Engineer: A lone tyrosine sits on a strand among the helices of this site on the ribosomal subunit interface protein from the Parcubacteria group.

The target is: MIMQTRVKATNYRMTPKVADYLDERLAALEKFLGEHAALARVEVEVGRDAGRPRHGANIYFAEIRIIYPGGKSAYATNHSASVNGAIDDVKEEMERQLRKRKRTTMSTARKGGAKAKRMLRGT

The starting minibinder, 63 residues long, is: QPDFYLFFLAMLDIAKSEFKNMNEEDRERFAEELVKELKKIAKKAGVSEEEFNEYINFFLRSL

Co-folded model of the target and the binder:
């Protein structure tokens, strides 16, 4: 994994099985980011709510923050009845956010590429 | 805010696709024009000159 990743567990002791589950999901997220993942830093928190739960049976949570150069970030959080469920849900939410934003910028990127190609013809 | 990062990803993918069909001279000129377009969007997104140079260094190494 070329993505710089930091993982924190809160009110929860990470087992090897959960750690492997998280690693597989982060590897999928890295593939989604592609070779540009080297520009990103990823912070993950998984855990269990302290005190009385505010989300019913969904007492486990996961958070993902993707940090770009310059301190810009994308953020997702989710709760579930299991830590693996929270990991799945937050990863899917993050991918959905990134895909939506990428789609909205694609038109501008294609226009820029077409413009650059037209400038070559000036010779 | 994350718009520049995603724009950068899209432009790099476009550049790699187009480079396959270009000679070295066209590649250099195309890359220069792409950097101009990246700089324009980076300014709109509030990306600092230092941050932009980091993106551009990665961009050029990837081509």
């Amino acid at each position: 994994m070329i993505m710089q990743t930091r993982v924190k567990a809160t009110n929860y002791r990470m087992t090897p099985k959960v750690a492997d589950y998280l690693d597989e999901r982060l590897a999928a997220l890295e593939k989604f980011l592609g070779e540009h993942a080297a520009l990103a830093r990823v912070e993950v928190e998984v855990g269990r709510d302290a005190g009385r739960p505010r989300h019913g049976a969904n007492i486990y949570f996961a958070e993902i923050r993707i940090i770009y150069p310059g301190g810009k970030s994308a953020y997702a959080t989710n709760h579930s009845a299991s830590v693996n469920g929270a990991i799945d849900d937050v990863k899917e939410e993050m991918e959905r956010q990134l895909r939506k934003r990428k789609r909205t910028t694609m038109s501008t990127a294609r226009k820029g590429g077409a413009k650059a190609k037209r400038m070559l013809r000036g010779t | 805010q994350p718009d520049f990062y995603l724009f950068f990803l899209a432009m790099l993918d476009i550049a790699k696709s187009e480079f396959k069909n270009m000679n070295e001279e066209d590649r250099e000129r195309f890359a220069e024009e792409l950097v101009k377009e990246l700089k324009k969007i980076a300014k709109k997104a509030g990306v600092s000159e230092e941050e932009f140079n980091e993106y551009i260094n990665f961009f050029l190494r990837s081509l």

Analyst: Every structure and binding outcome here is computed rather than measured, and may be mistaken. Substitutions are always in the binder, and each candidate is built from the best design so far, the template.

Engineer: The start has no reliable pose, so its contacts are unknown. How does P2V/Y5F/E54R, spanning the opening loop and helices 1 and 3, stack up?

Analyst: Roughly level in predicted binding. It finds no reliable pose either, and the start remains the template.

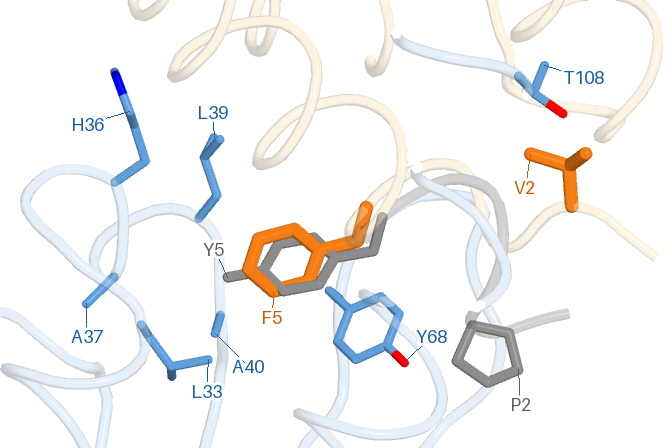
Y5F and P2V with target L33, H36 and Y68, showing old side chains in gray, new ones in orange and target residues in blue. Only one of the repeated predictions is pictured each time, with dashes for its possible hydrogen bonds; a bond that most other predictions lack is treated as absent in the text.

Engineer: Does L6F, in helix 1, gain or lose affinity?

Analyst: It gains predicted affinity and becomes the template. A defined pose appears, with F6 against target Y68, L98, R101, K102 and T105. The ring probably fills a hollow lined by nonpolar groups and the carbon stems of charged residues better than leucine does.

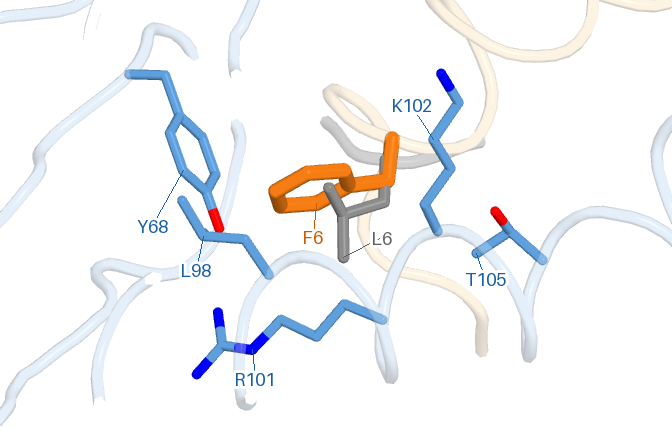
L6F with target Y68, L98, R101, K102 and T105.

Engineer: In helix 2, E33 touches target A116 and M119, and E37 pairs with target K115. In helix 3, Y55 contacts target L39 and hydrogen-bonds to the P69 backbone. Is E33F/E37D/Y55E a gain or a loss?

Analyst: A large predicted loss, with no dependable pose left. Removing the tyrosine or shortening the acid could each break an anchor, but their effects cannot be separated.

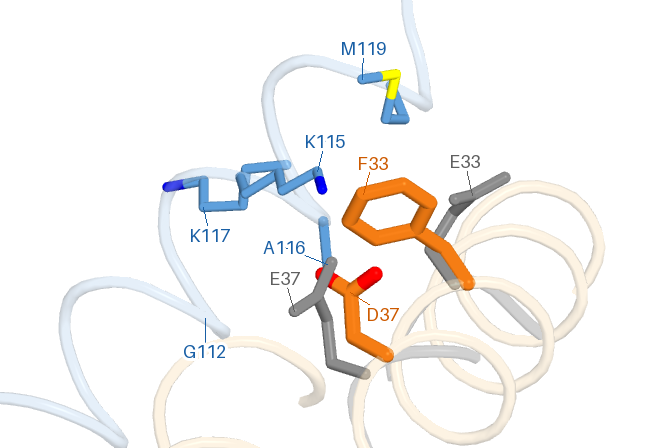
E33F and E37D laid onto the template's pose, with target K115, A116 and M119.

Engineer: P2 and D13 make no lasting contact, while F6 sits by target L98. Does P2A/F6W/D13Y compromise recognition?

Analyst: Yes, modelled recognition suffers badly and the pose becomes uncertain. Tryptophan may be too bulky for the hollow, though it is not tested alone.

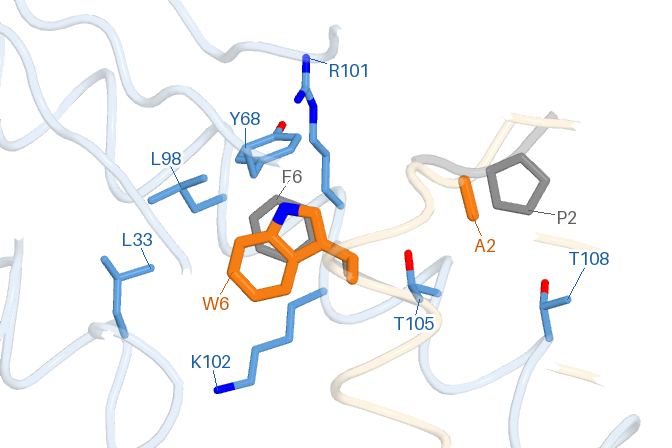
F6W and P2A with target Y68, L98 and T108.

Engineer: Y5 rests on target L39 and Y68 and hydrogen-bonds to the H36 backbone. Label Y5F alone as gain, loss or neutral.

Analyst: Neutral, as predicted, so the template stands. F5 still meets target Y68, suggesting that the hydroxyl is dispensable.

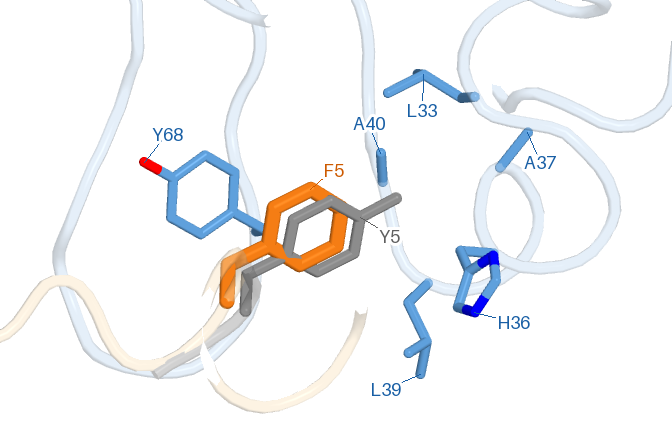
Y5F with target H36, L39 and Y68.

Engineer: Describe binding with E33L, replacing the glutamate beside target A116 and M119.

Analyst: It is predicted to bind more tightly and is carried forward. The leucine keeps both partners and adds target L120. This nonpolar helix face likely suits a hydrocarbon better than a charge.

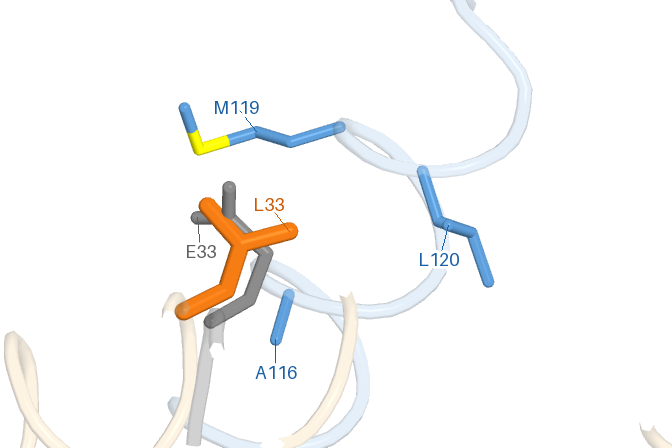
E33L with target A116, M119 and L120.

Engineer: P2 grazes target K72, while Y5 and L9 both engage target H36. How does P2V/Y5F/L9S compare with the template?

Analyst: Far ahead in the predictions, and all three are kept. V2 meets target T108. F5 lies against target L33, H36, A40 and Y68, with a backbone hydrogen bond to H36, while S9 only brushes target L33 and H36. A smaller residue at position 9 may let helix 1 settle differently, but valine could contribute too.

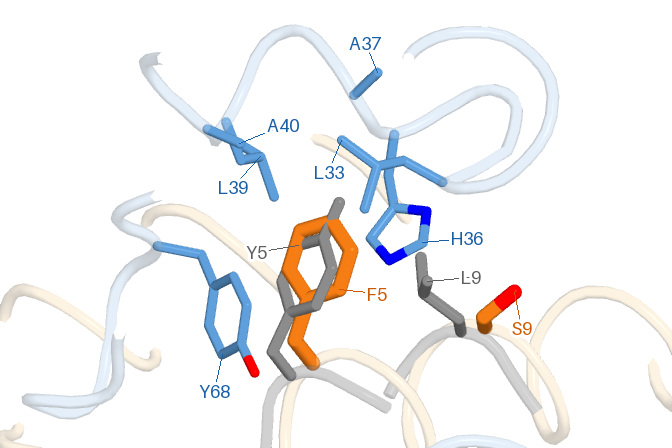
Y5F and L9S with target L33, H36, A40 and Y68.

Engineer: F7, in helix 1, lies along target T105, T108 and A109. Does F7Y gain or lose affinity?

Analyst: Neither; computed affinity is about the same, and F7 stays. Tyrosine retains target T108 and A109, with no evident benefit from its hydroxyl.

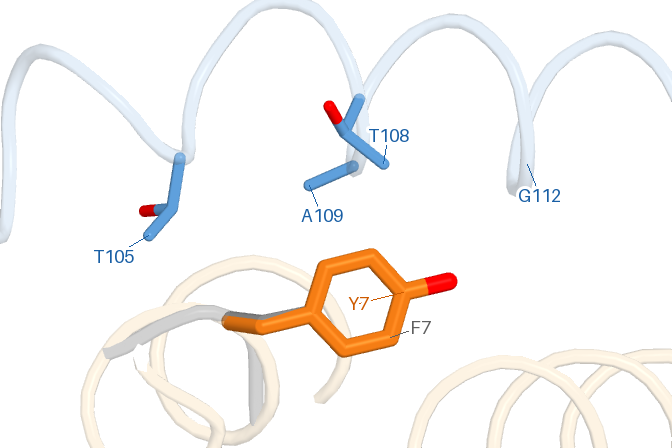
F7Y with target T105, T108 and A109.

Engineer: F5 and F7 hold those same patches, and S62 in helix 3 skims target E35. Is F5Y/F7Y/S62K a gain or a loss?

Analyst: Seemingly a wash in predicted binding, so none is kept. Both rings stay seated, and K62 forms a salt bridge with target E35. Competition from water may leave that pair worth little.

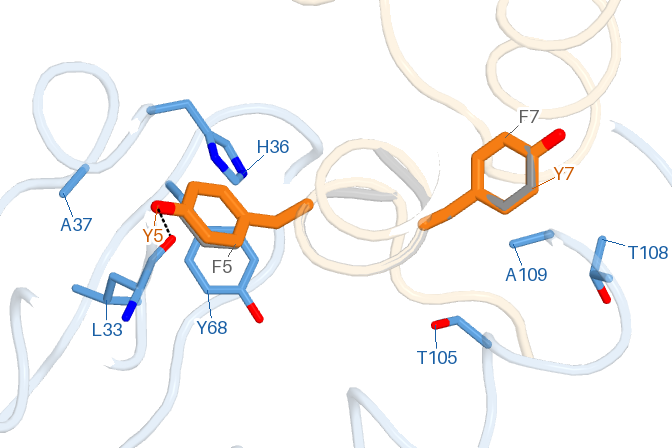
F5Y and F7Y with target L33, H36, Y68 and T108.

Engineer: F4, at the start of helix 1, has no persistent target partner. Does F4P compromise recognition?

Analyst: Yes, predicted recognition falls sharply. P4 reaches target K72, but F5 loses target A40 and its backbone bond to H36, and F7 loses target T108. Proline's constrained backbone may shift the helix, though these changes need not explain so large a drop.

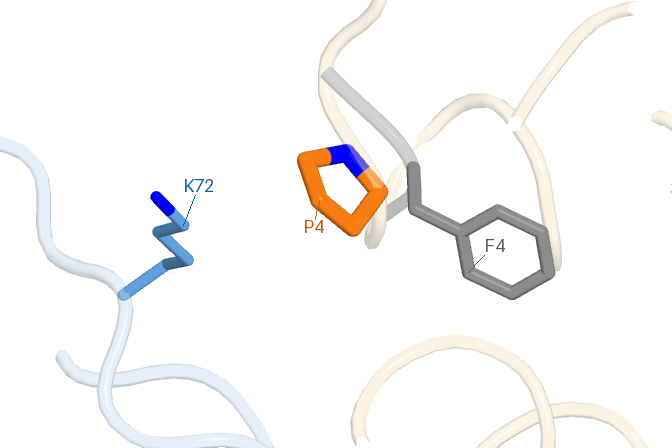
F4P with target K72.

Engineer: I14 touches target A109 and G113, and F30 covers target A116, K117 and L120. E37 pairs with target K115, and E51 bonds to the target's G70 backbone. What label does I14F/F30L/E37K/E51N get?

Analyst: A predicted loss. F14 keeps only target G113, L30 keeps only target A116, and both the salt bridge and the hydrogen bond disappear. Reduced packing and a positive charge near target K115 are plausible causes, neither isolated.

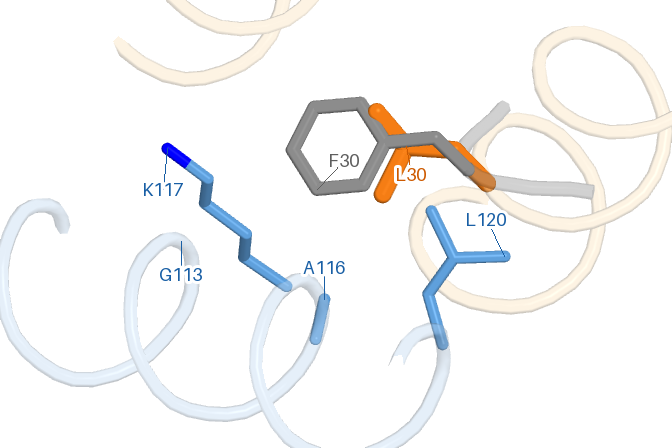
F30L with target A116, K117 and L120.

Engineer: L34, in helix 2, leans on target A116, while F4 and F52 have no stable contacts. Describe how F4P/L34M/F52L binds.

Analyst: More tightly, by prediction, making it the template. M34 spans target G113 and A116, P4 meets target K72, and L52 stays off the interface. F5 loses the same contacts as with F4P alone, so those losses do not explain the opposite outcomes. Flexible methionine, altered packing within the binder, or both apparently accommodate the proline.

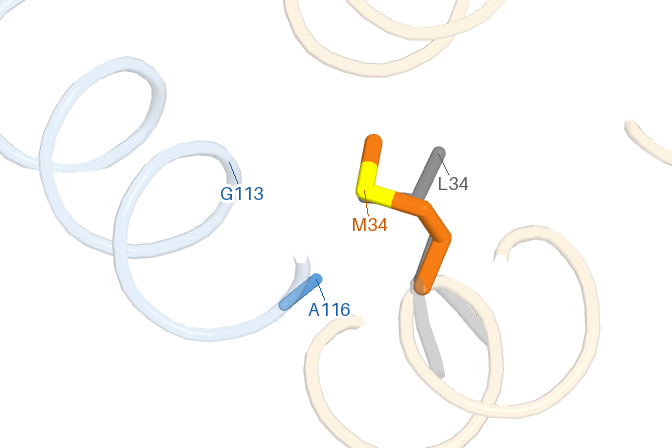
L34M with target G113 and A116.

Engineer: D26 brushes target L120 and R121, S62 brushes target E35, and N53 has no regular partner. How does D26Q/N53Q/S62K stack up?

Analyst: Roughly level as modelled, leaving the template unchanged. Q26 and K62 make only glancing contacts, so these positions probably contribute little.

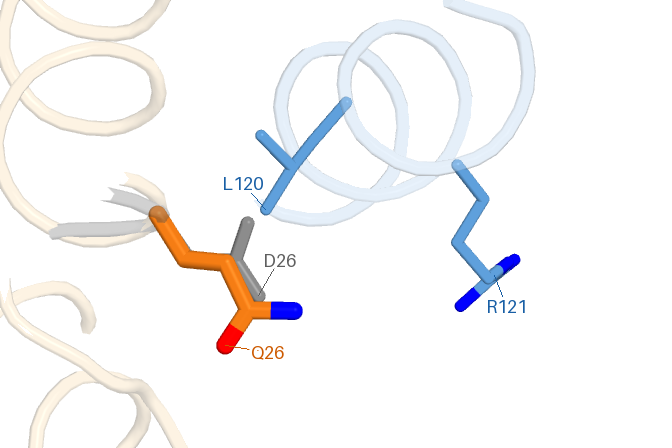
D26Q with target L120 and R121.

Engineer: F7 now touches target T108 and A109, D26 is near target R121, and A31 is off the interface. Does F7Y/D26E/A31K gain or lose affinity?

Analyst: Neither; expected affinity hardly moves, and the template stays. E26 forms a salt bridge with target R121, while M34 loses target G113. Again, a peripheral charge pair brings no apparent net benefit.

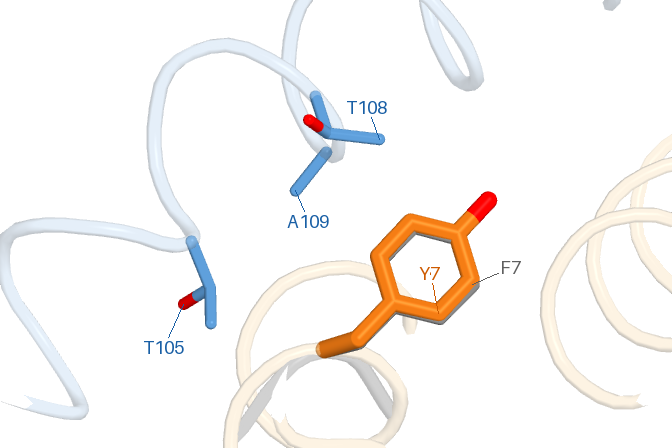
F7Y with target T105, T108 and A109.

Engineer: A10, a helical turn from F7, touches target M106. In helix 2, I41 grazes target T108 and K39 has no lasting contact. Is F7Y/A10L/K39R/I41E a gain or a loss?

Analyst: A predicted gain, and all four carry forward. L10 reaches target K102, T105, M106 and A109, Y7 adds target T105, and E41 rests on target T108. R39 remains free. Leucine filling space left by alanine is an attractive explanation, since F7Y alone is neutral earlier, but the credit belongs to the group.

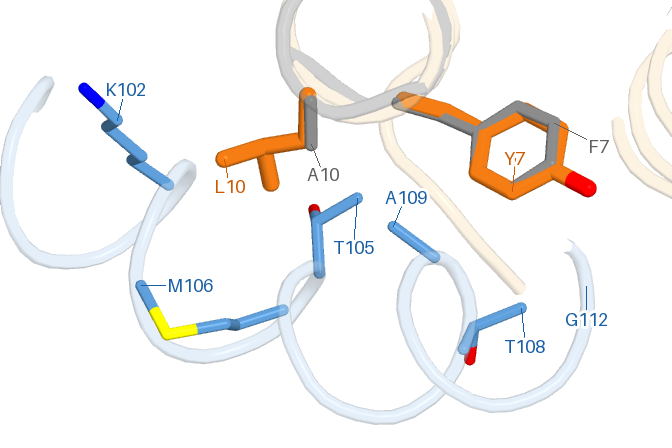
F7Y and A10L with target K102, T105, M106 and A109.

Engineer: Loop residue M22 touches target L120, E51 engages target P69 and G70, and E25 and I56 lack steady partners. Does M22L/E25K/E51D/I56V compromise recognition?

Analyst: No, predicted recognition is essentially unaffected, and the template holds. L22 and D51 preserve the old contacts, including the hydrogen bond to target G70, probably because their chemistry is so similar.

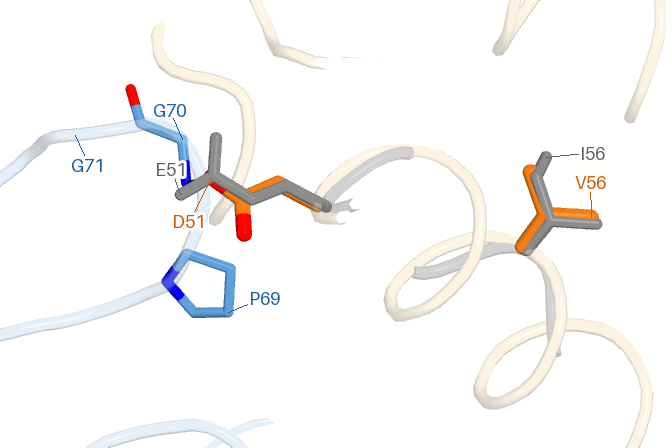
E51D and I56V with target P69, G70 and G71.

Engineer: F5 contacts target L33, H36 and Y68, and S9 touches target H36. D26 skims target L120, and E51 holds target G70. Label F5E/S9A/D26Q/E51D.

Analyst: A large computed loss. E5 gains a salt bridge with target R101 but gives up target L33 and H36, and binder D3 loses its hydrogen bond to target Y68. The other substituted positions keep their contacts, which points to replacing the ring with a charge as the likely cause.

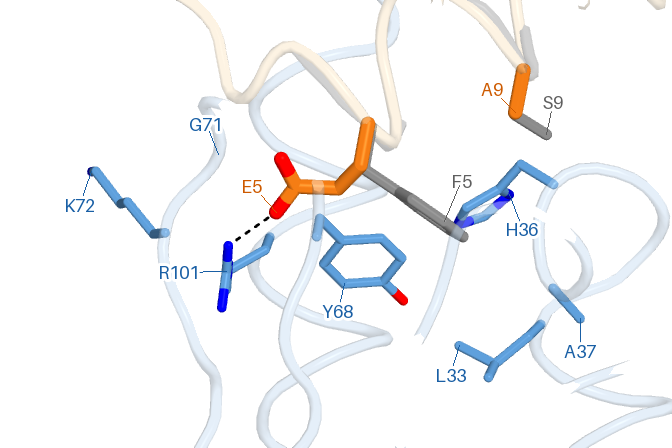
F5E and S9A with target L33, H36, Y68 and R101.

Engineer: P4 meets target K72, F30 covers target A116, K117 and L120, and E51 sits at target G70. Describe binding with P4F/F30L/E51D.

Analyst: It is expected to be weaker. F4 leaves target K72 and L30 loses target L120, while D51 keeps its bond. Both candidates carrying F30L fall behind, suggesting that the ring's reach matters, although neither isolates it.

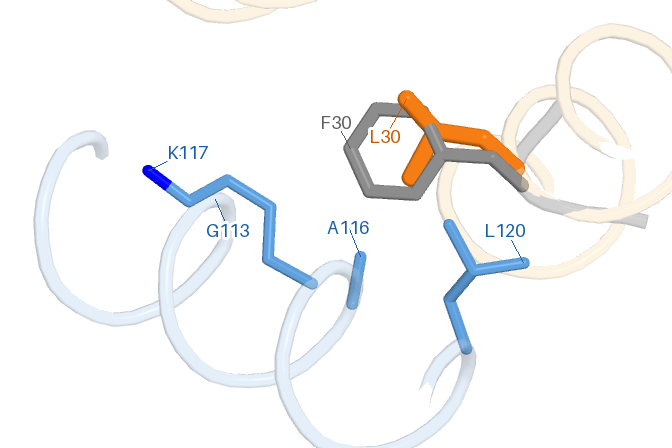
F30L with target A116, K117 and L120.

Engineer: F58, in helix 3, lies across target E35, H36, A38 and L39. How does F58Q compare with the template?

Analyst: Behind it in predicted binding. Glutamine hydrogen-bonds to the target's E35 backbone and still touches H36 and L39, but loses A38. The new bond apparently cannot replace a broad nonpolar face.

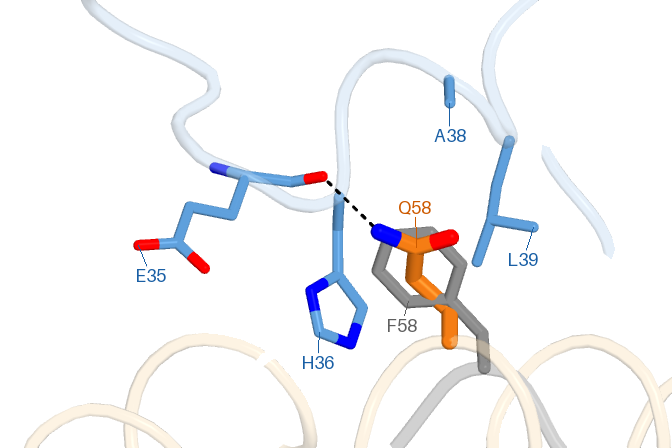
F58Q with target E35, H36, A38 and L39.

Engineer: Which design comes out best overall?

Analyst: The template carrying P2V/F4P/Y5F/L6F/F7Y/L9S/A10L/E33L/L34M/K39R/I41E/F52L, predicted to bind far better than the start.

Its sequence is: QVDPFFYFSLMLDIAKSEFKNMNEEDRERFAELMVKELRKEAKKAGVSEEELNEYINFFLRSL

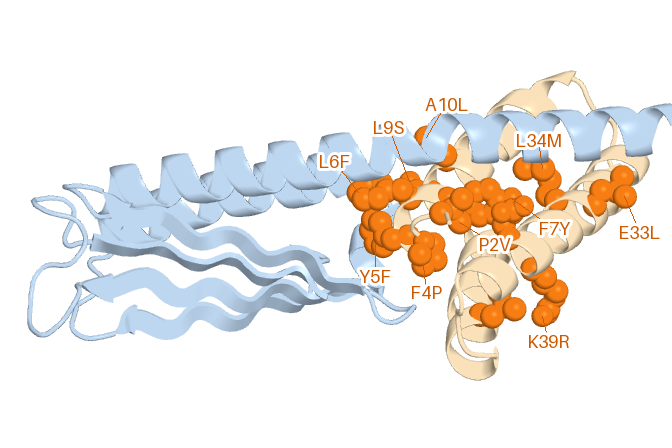
The final complex, with the target pale blue, the binder pale orange and side chains that differ from the start as orange spheres.

Engineer: What does this target want from a binder?

Analyst: The predictions favor mainly nonpolar packing from all three helices. Helix 1 needs phenylalanine at 6, near target L98, and accepts phenylalanine or tyrosine at 5 and 7. Valine at 2, serine at 9 and leucine at 10 are favored within combinations.

Helix 2 covers the target's A116 to L120 face with F30, L33 and M34, the leucine having the clearest support, and keeps E37 opposite target K115. Helix 3 places Y55 and F58 around target L39, with either acid at 51 bonding to target G70.

The predictions argue against glutamine at 58 and against proline at 4 without its accompanying substitutions. Less directly, they disfavor glutamate at 5 or 55, tryptophan at 6, leucine at 30 and lysine at 37. Extra salt bridges at the rim bring no clear predicted gain.